# Nanobody variants against a DUF4878 domain-containing protein

Target, a DUF4878 domain-containing protein from Flavobacteriaceae: MKKILIPLLSLLFVACSGQTTSSPAEVAETVVVSFYTQDNGTLQKHTTKVSYESFMTVQALLTAEEKKASEFKVLDERIDADVAWIKFTSSYSDAPETFKLVKQNGQWKVTEKDEGEKGPF

Starting nanobody (VHH), numbered sequentially along the chain: QLQLQESGPGLVKPSETLSLTCTVSGGSGITGSEKWSWIRQPPGKGLEWIGHIRYSGITKYNPSLKNRVTISVDTSKNQFSLKLSSVTAADTAVYYCARIRVYDHKTFSRGQGTLVTVSS

Predicted complex (target, then binder):
């Protein structure tokens, strides 16, 4: 009877306890939620300056009637050094969306894609 | 460089259908997942989003206008259009077509706008 093997599998959670900053996926969700709820302090903290300015140009047009839960769900994720890509769905959009993120000073931030850039998906 | 140009009648009678076309030139044309959008500004008021269409034909409309709005796309002509039925004086506005791509550079690009007056 080998009941002792279960405790060794429990060590898998140790990786989660070492995390000190939000992941690309967590930042993507924070940006989506803060954009549609007009929490612009949080939005600004999690976006590059240029990306934040771009979001501000359209926010009032897109979010005037958005009061529902986000239902944020990651479909795919790619991380390569200080660049990440998150493909996701939310209740705010009728199709999957993709974020590009960069790491700045140890913090992931949503950033603009270059003209025509499609990402890994 | 991306250019958007509205065209259509500037005067529409009450109860009739307002019909506008946006011609897209420059840039990559009507491709990808961008939101090809209609927006209006009634006199003395802010901008109001009417709705959008994607390259795929998927639409989303402002709930307050939903029952009167149809947006369509003809990708072969790089055009998308607005039909707003049963108009009243409250539909008098400057109408803009626009490309909106939230989470991307140049998130908002629009045409010059066209005034549509609803009057007998």
């Amino acid at each position: 009877m080998k009941k002792i093997l279960i405790p060794l599998l429990s060590l898998l959670f140790v990786a989660c306890s070492g995390q000190t900053t939000s992941s690309p996926a967590e930042v993507a969700e924070t940006v989506v939620v803060s954009f549609y709820t007009q929490d612009n302090g949080t939005l600004q903290k999690h976006t590059t300056k240029v990306s934040y300015e771009s979001f501000m140009t359209v926010q009032a047009l897109l979010t005037a009637e958005e009061k529902k839960a986000s239902e944020f769900k990651v479909l795919d994720e790619r991380i390569d050094a200080d660049v990440a890509w998150i493909k996701f769905t939310s209740s705010y959009s009728d199709a999957p969306e993709t974020f590009k993120l960069v790491k700045q000073n140890g913090q992931w931030k949503v950033t603009e894609k270059d003209e025509g850039e499609k990402g890994p998906f | 460089q991306l250019q958007l140009q509205e065209s259509g009648p500037g005067l529409v009678k009450p109860s009739e259908t307002l019909s506008l076309t946006c011609t897209v030139s420059g840039g990559s044309g009507i491709t990808g997942s961008e939101k090809w959008s209609w927006i209006r500004q009634p006199p003395g008021k802010g901008l109001e989003w009417i709705g959008h269409i994607r390259y795929s034909g998927i639409t989303k409309y402002n709930p307050s206008l939903k029952n009167r709005v149809t947006i369509s796309v003809d990708t072969s002509k790089n055009q998308f259009s607005l039909k707003l039925s049963s108009v009243t004086a409250a539909d008098t506005a400057v109408y803009y077509c626009a490309r909106i791509r939230v989470y991307d550079h140049k998130t908002f690009s629009r045409g010059q706008g066209t005034l549509v007056t609803v009057s007998s």

Every structure and effect on binding described here was computed rather than measured.

## The CDR3 tip and CDR2

The first variant combined V102->K and Y103->D in the binder's CDR3. V102 had rested against target F35, F55 and L62, and Y103 against target F55, E97 and F99. For this pair, predicted binding to the target was lower than for the starting design. The variant could not be placed reliably on the target. Putting two charges into a largely aromatic patch was probably costly, although the edits' effects could not be separated.

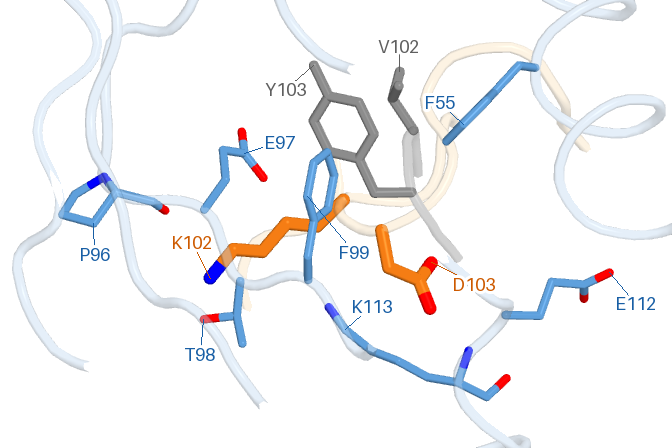
V102->K and Y103->D laid onto the earlier pose near target F55, E97 and F99, with old side chains gray, new ones orange and target residues blue. Here and below, any dashes link polar atoms that lie close in one sampled model; a bond that most other predictions lack is treated as absent in the text.

R54->K changed a CDR2 arginine that formed salt bridges with target D94 and E97, hydrogen-bonded to S93 and touched A95. With this edit present, the binder's modelled hold on the target stayed about the same, and the starting design was retained. Lysine kept only the bridge to target D94, and binder D104 lost contact with target K113. A positive charge near D94 may have supplied most of what this position offered.

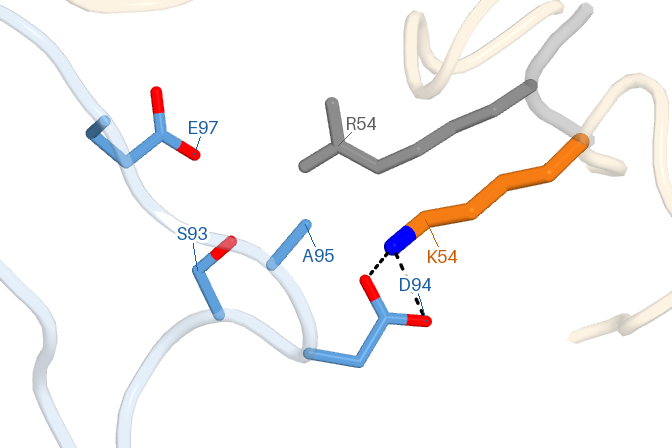
R54->K beside target S93, D94, A95 and E97.

V102->M lengthened the CDR3 side chain that lay against target F35, F55 and L62. With this edit, predicted affinity rose, and the variant became the best design so far. Methionine kept target F35 and F55, left L62, and reached Y36 and F99. The binder also shifted: its K35 met target L62 and the Y92 backbone, and its W49 met target A64, while a few other contacts lapsed. A longer, flexible, nonpolar chain probably filled the aromatic pocket better than valine.

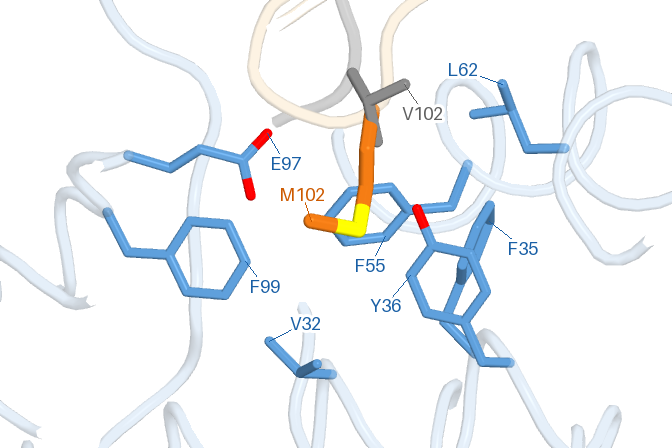
V102->M among target F35, Y36, F55, L62 and F99.

R101->F and M102->L were then made together in CDR3. R101 had only grazed target V58 and L62, while M102 sat among the four aromatic residues. Carrying both edits, the binder was predicted to bind less well than the best design so far. F101 touched target K113, and L102 reached the same residues as the original valine, missing Y36 and F99. The pose shifted again, undoing the new contacts of binder K35 and W49. Shallower filling of the pocket may have contributed, but leucine was not tested alone.

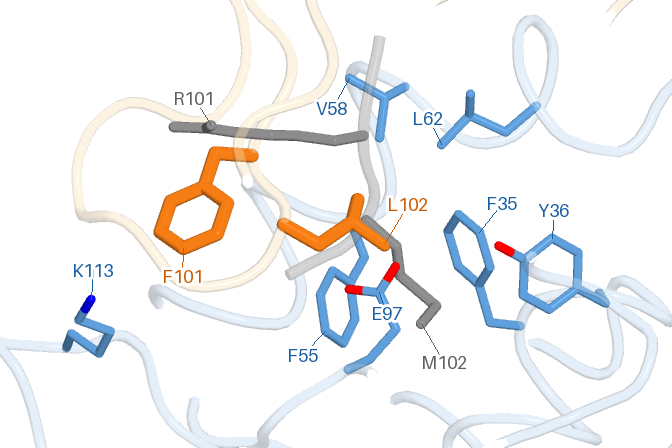
R101->F and M102->L with target F35, Y36, F55, L62 and K113.

R101->F was also made by itself, replacing the arginine that brushed target V58 and L62. For this variant, computed affinity fell relative to the best design so far. The phenylalanine found no lasting partner. Binder M102 lost target F99, and binder K106 lost a salt bridge to target E115, so the cost may have come from disturbing the rest of the loop.

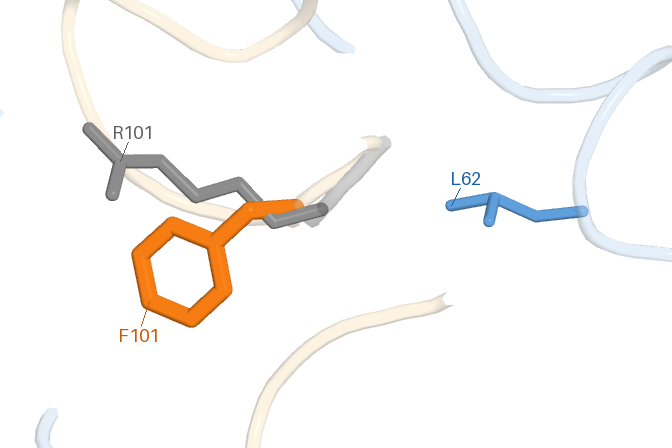
R101->F near target L62.

## Around target D94 and E97

S56->R replaced a small CDR2 residue that hydrogen-bonded to target D94 through both its backbone and its side chain. For this edit, predicted binding was lower. Arginine made no stable target contact, and binder K35, W49 and R54 each lost an interaction. Although its charge complemented the aspartate, the long side chain probably could not reproduce serine's close hydrogen bonds.

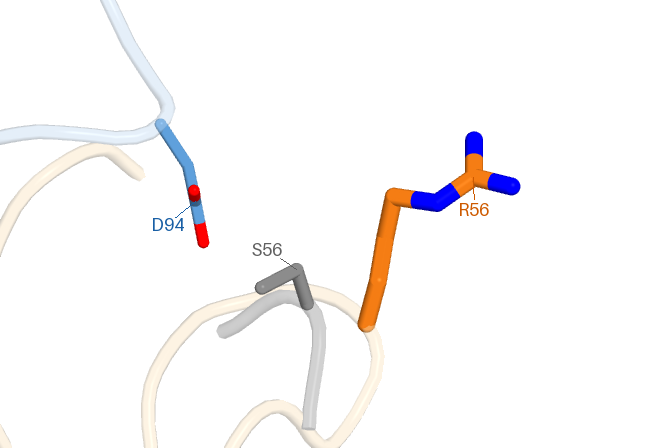
S56->R beside target D94.

R101->Y put a tyrosine at the CDR3 position where arginine lightly touched target V58 and L62. With tyrosine present, the binder's hold was predicted to tighten, and the edit was carried forward alongside M102. Y101 lay against target E97 and hydrogen-bonded to it. Binder S33 also bonded to E97, and binder Y103 gained target F88 and E97, although some contacts with target residues 92 to 94 were lost. Since phenylalanine had done worse on the same background, the hydroxyl group was a likely source of the gain.

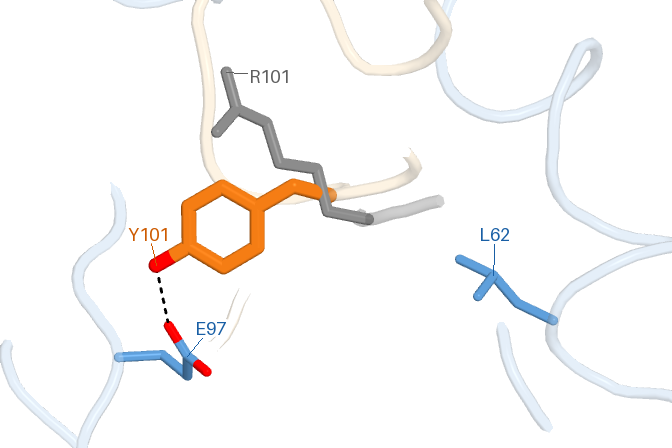
R101->Y with target L62 and E97.

## CDR3 along the target's strand and loops

I58->H in CDR2 was paired with Y103->W in CDR3. I58 had scarcely reached target D94, whereas Y103 lay against target F88, E97 and F99 and bonded through its backbone to K113. With these edits, modelled affinity fell sharply. H58 remained marginal. W103 traded target F88 for F55 and hydrogen-bonded to E97, while binder S33 and Y101 lost their bonds to that glutamate. The larger ring may have disrupted this network, though a cost from H58 could not be excluded.

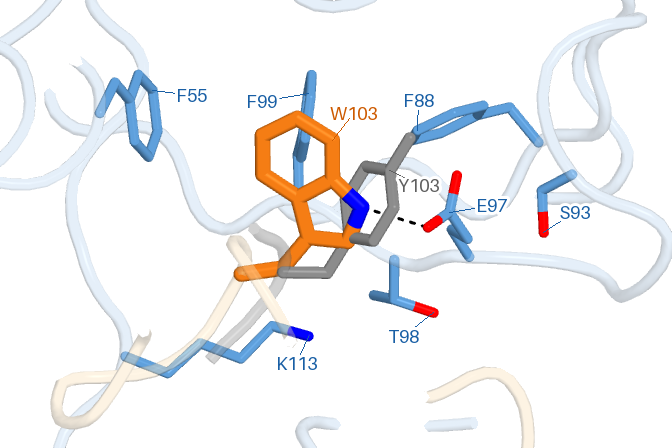
Y103->W among target F55, F88, E97, F99 and K113.

H105->F changed a CDR3 histidine that rested on target K113, D114 and E115. Carrying this edit, the binder was greatly impaired in predicted binding compared with the best design so far. No dependable pose emerged, so there were no contacts to explain the loss.

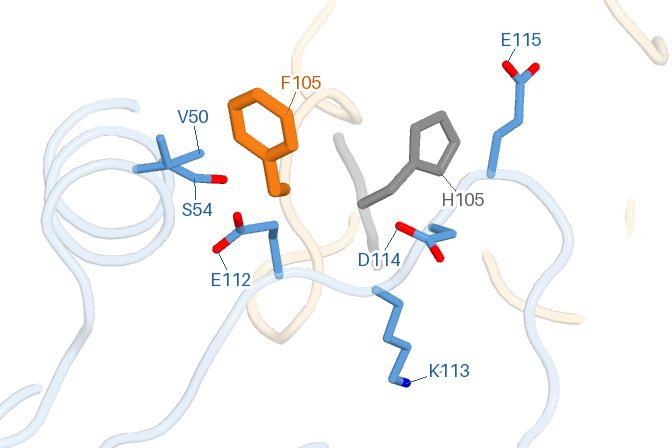
H105->F near target E112, K113, D114 and E115.

R54->Q and Y103->A altered CDR2 and CDR3 together. R54 had formed a salt bridge with target D94, and the Y103 ring had contacted target F88, E97 and F99. For this variant, expected affinity dropped below that of the best design so far. Glutamine hydrogen-bonded to target S93 and the D94 backbone, alanine retained only target F99, and binder Y101 came away from target E97. Losing the ring, the charge or both plausibly outweighed the few contacts gained elsewhere.

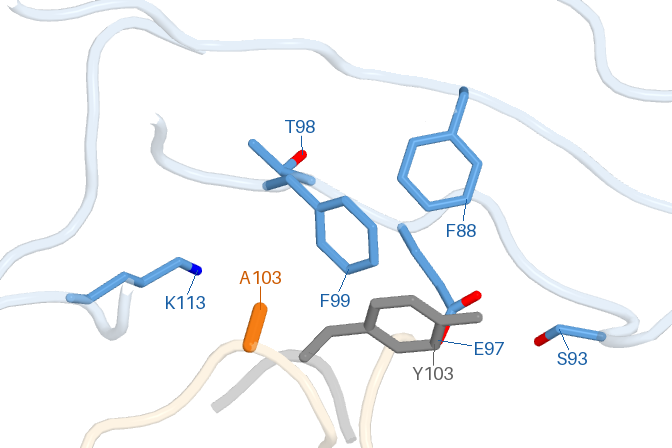
Y103->A with target F88, E97, F99 and K113.

Y103->V, made alone, removed the same ring from its place against target F88, E97 and F99. For this edit, computed binding was much lower. The binder had no reliable placement on the target. A short, branched side chain may have fitted poorly here, but the contacts did not show why the drop exceeded that of the alanine-containing variant.

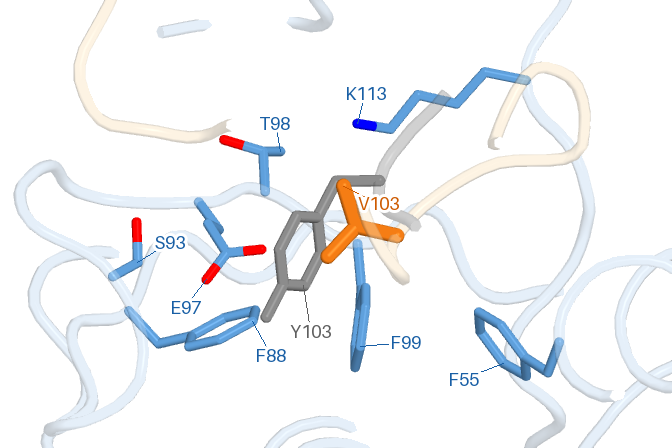
Y103->V near target F55, F88, E97 and F99.

Y101->H exchanged the CDR3 tyrosine that touched and hydrogen-bonded to target E97 for a smaller ring. With histidine present, the binder's predicted hold loosened. H101 made only glancing contact with E97, and no other contacts changed, suggesting that it was too short to stand in for tyrosine.

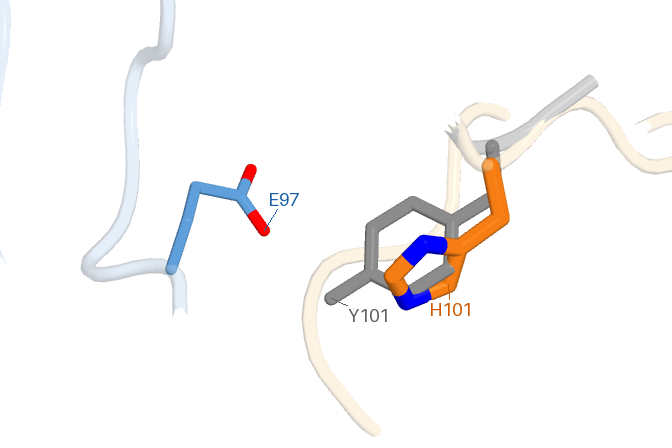
Y101->H beside target E97.

## The flanks near target E65 and E115

K60->Y in CDR2 was combined with Y101->N in CDR3. K60 had formed a salt bridge with target E66, and Y101 had held target E97. With these edits, predicted affinity rose greatly, and the variant became the best design so far. Y60 lay against target A64 and E65, while N101 had no persistent contact. Binder G32 gained backbone hydrogen bonds to target S93 and D94, and binder K35 regained the target's Y92 backbone. The new ring's packing, a closer fit against that loop or both could have been responsible, as neither edit was tested alone.

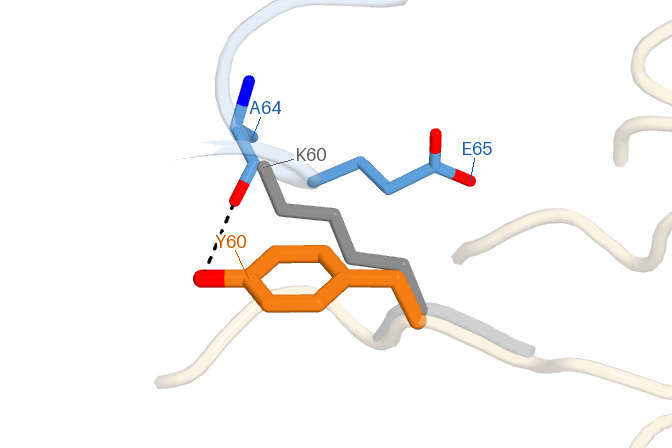
K60->Y beside target A64 and E65, with the old binder laid onto the new pose.

H105->F and F108->Y were made together in CDR3 of this new design. H105 had bonded to the backbone of target K113 and touched D114 and E115, and F108 had rested on target L61. Carrying the pair, the binder was predicted to bind far less well than the best design so far. F105 lay at a different site, against target S51, S54, F55, T111 and E112, while Y108 stayed on L61. Hydrogen bonds from binder S33 to target E97 and from binder H52 to target E65 disappeared. The relocated ring may have strained the wider fit, though the share due to Y108 was unknown.

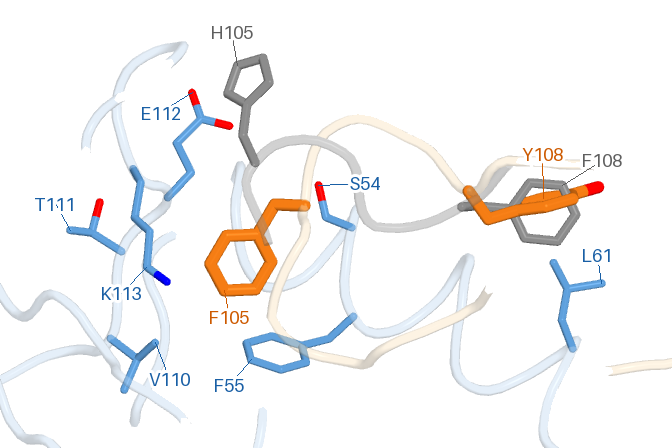
H105->F and F108->Y with target S54, F55, L61, T111 and E112, with the old binder laid onto the new pose.

Another CDR3 variant paired N101->R with H105->F. N101 had lacked a steady partner, and H105 had lain along target K113, D114 and E115. For this variant, modelled affinity rose relative to the best design so far, and both edits were kept. R101 only skimmed target V58 and L62, and F105 stayed on D114 and E115. Binder M102 regained target F99, while binder Y103 gained target F55 and T98 and gave up F88. Since F105 had also appeared in two much poorer variants, its effect probably depended on how neighbouring residues shaped the loop.

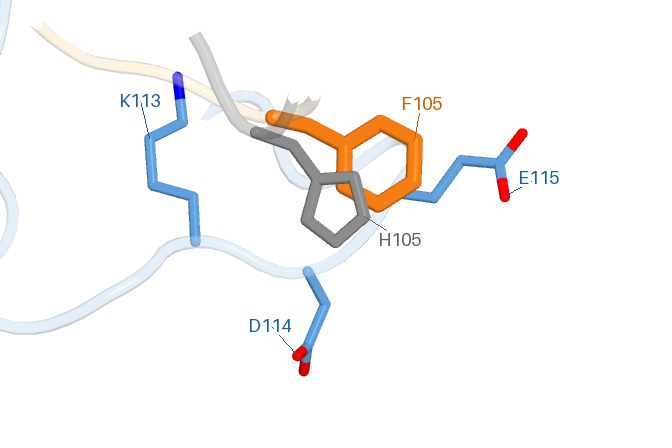
H105->F against target K113, D114 and E115.

H52->R and R54->E rearranged the charges of CDR2. H52 had hydrogen-bonded to target E65, and R54 had run along target residues 91 to 94, bonding to their backbone and forming a salt bridge with D94. For these edits, predicted binding was much lower. R52 formed a salt bridge with target E65 and reached L62 and the Y92 backbone. E54 still hydrogen-bonded to the loop but put a negative charge beside target D94, and binder G32 and K35 lost their earlier bonds there. Charge repulsion was a likely cause, perhaps together with crowding by R52.

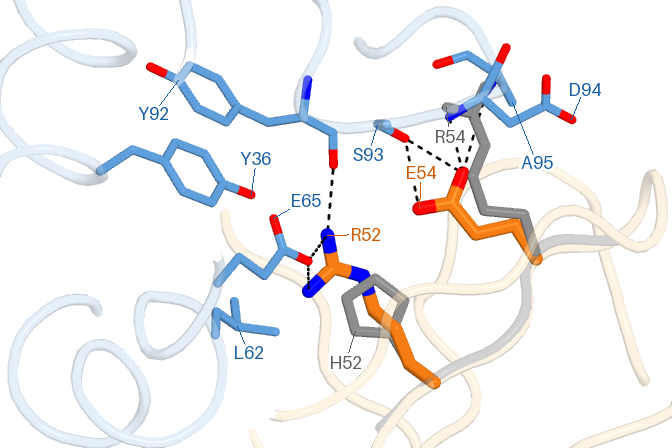
H52->R and R54->E near target L62, E65, Y92, S93 and D94, with the old binder laid onto the new pose.

## The whole interface

The best design overall was the variant made with N101->R and H105->F. Position 101 had thus returned to arginine, leaving K60->Y, V102->M and H105->F as the differences from the start. This design was predicted to bind far better than the starting nanobody, and its interface was modelled with confidence.

Its sequence: QLQLQESGPGLVKPSETLSLTCTVSGGSGITGSEKWSWIRQPPGKGLEWIGHIRYSGITYYNPSLKNRVTISVDTSKNQFSLKLSSVTAADTAVYYCARIRMYDFKTFSRGQGTLVTVSS

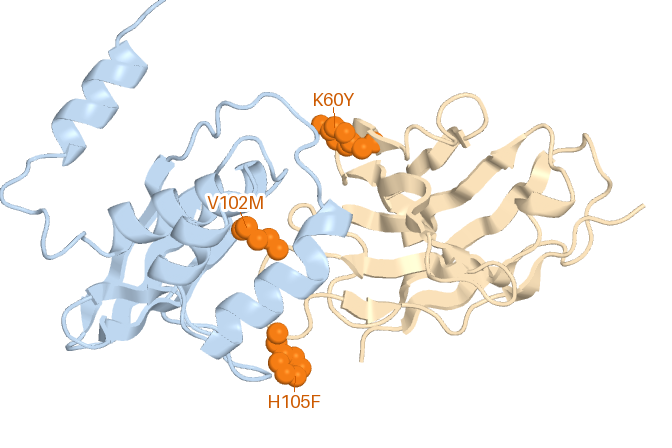
The whole final complex, with the target pale blue, the binder pale orange and the side chains that differ from the start as orange spheres.

The predictions favored a CDR3 that filled the target's aromatic patch. Binder position 102 did best with a long, flexible, nonpolar methionine reaching target F35, Y36, F55 and F99. Position 103 did best with tyrosine, which in the best design lay against target F55, T98, F99, V110 and K113 and bonded to the backbone of K100 and T111. Around this core, binder I100, T107 and F108 covered target V58, L61 and L62, and binder D104 paired with target K113.

In CDR2, the predictions favored a positive side chain at 54 and a small hydrogen-bonding serine at 56, both facing target D94. Tyrosine at binder position 60, against target E65 and E66, was part of the largest gain. Binder positions 101 and 105 depended on context: tyrosine at 101 helped when it reached target E97 but was later dispensable, and phenylalanine at 105 was favored only in a design that also carried R101 and Y60.

The changes to avoid, judging by predicted binding, were a pair of charges at binder positions 102 and 103, the tested replacements of Y103, arginine at 56, phenylalanine at 101, and an acidic residue at 54 together with arginine at 52.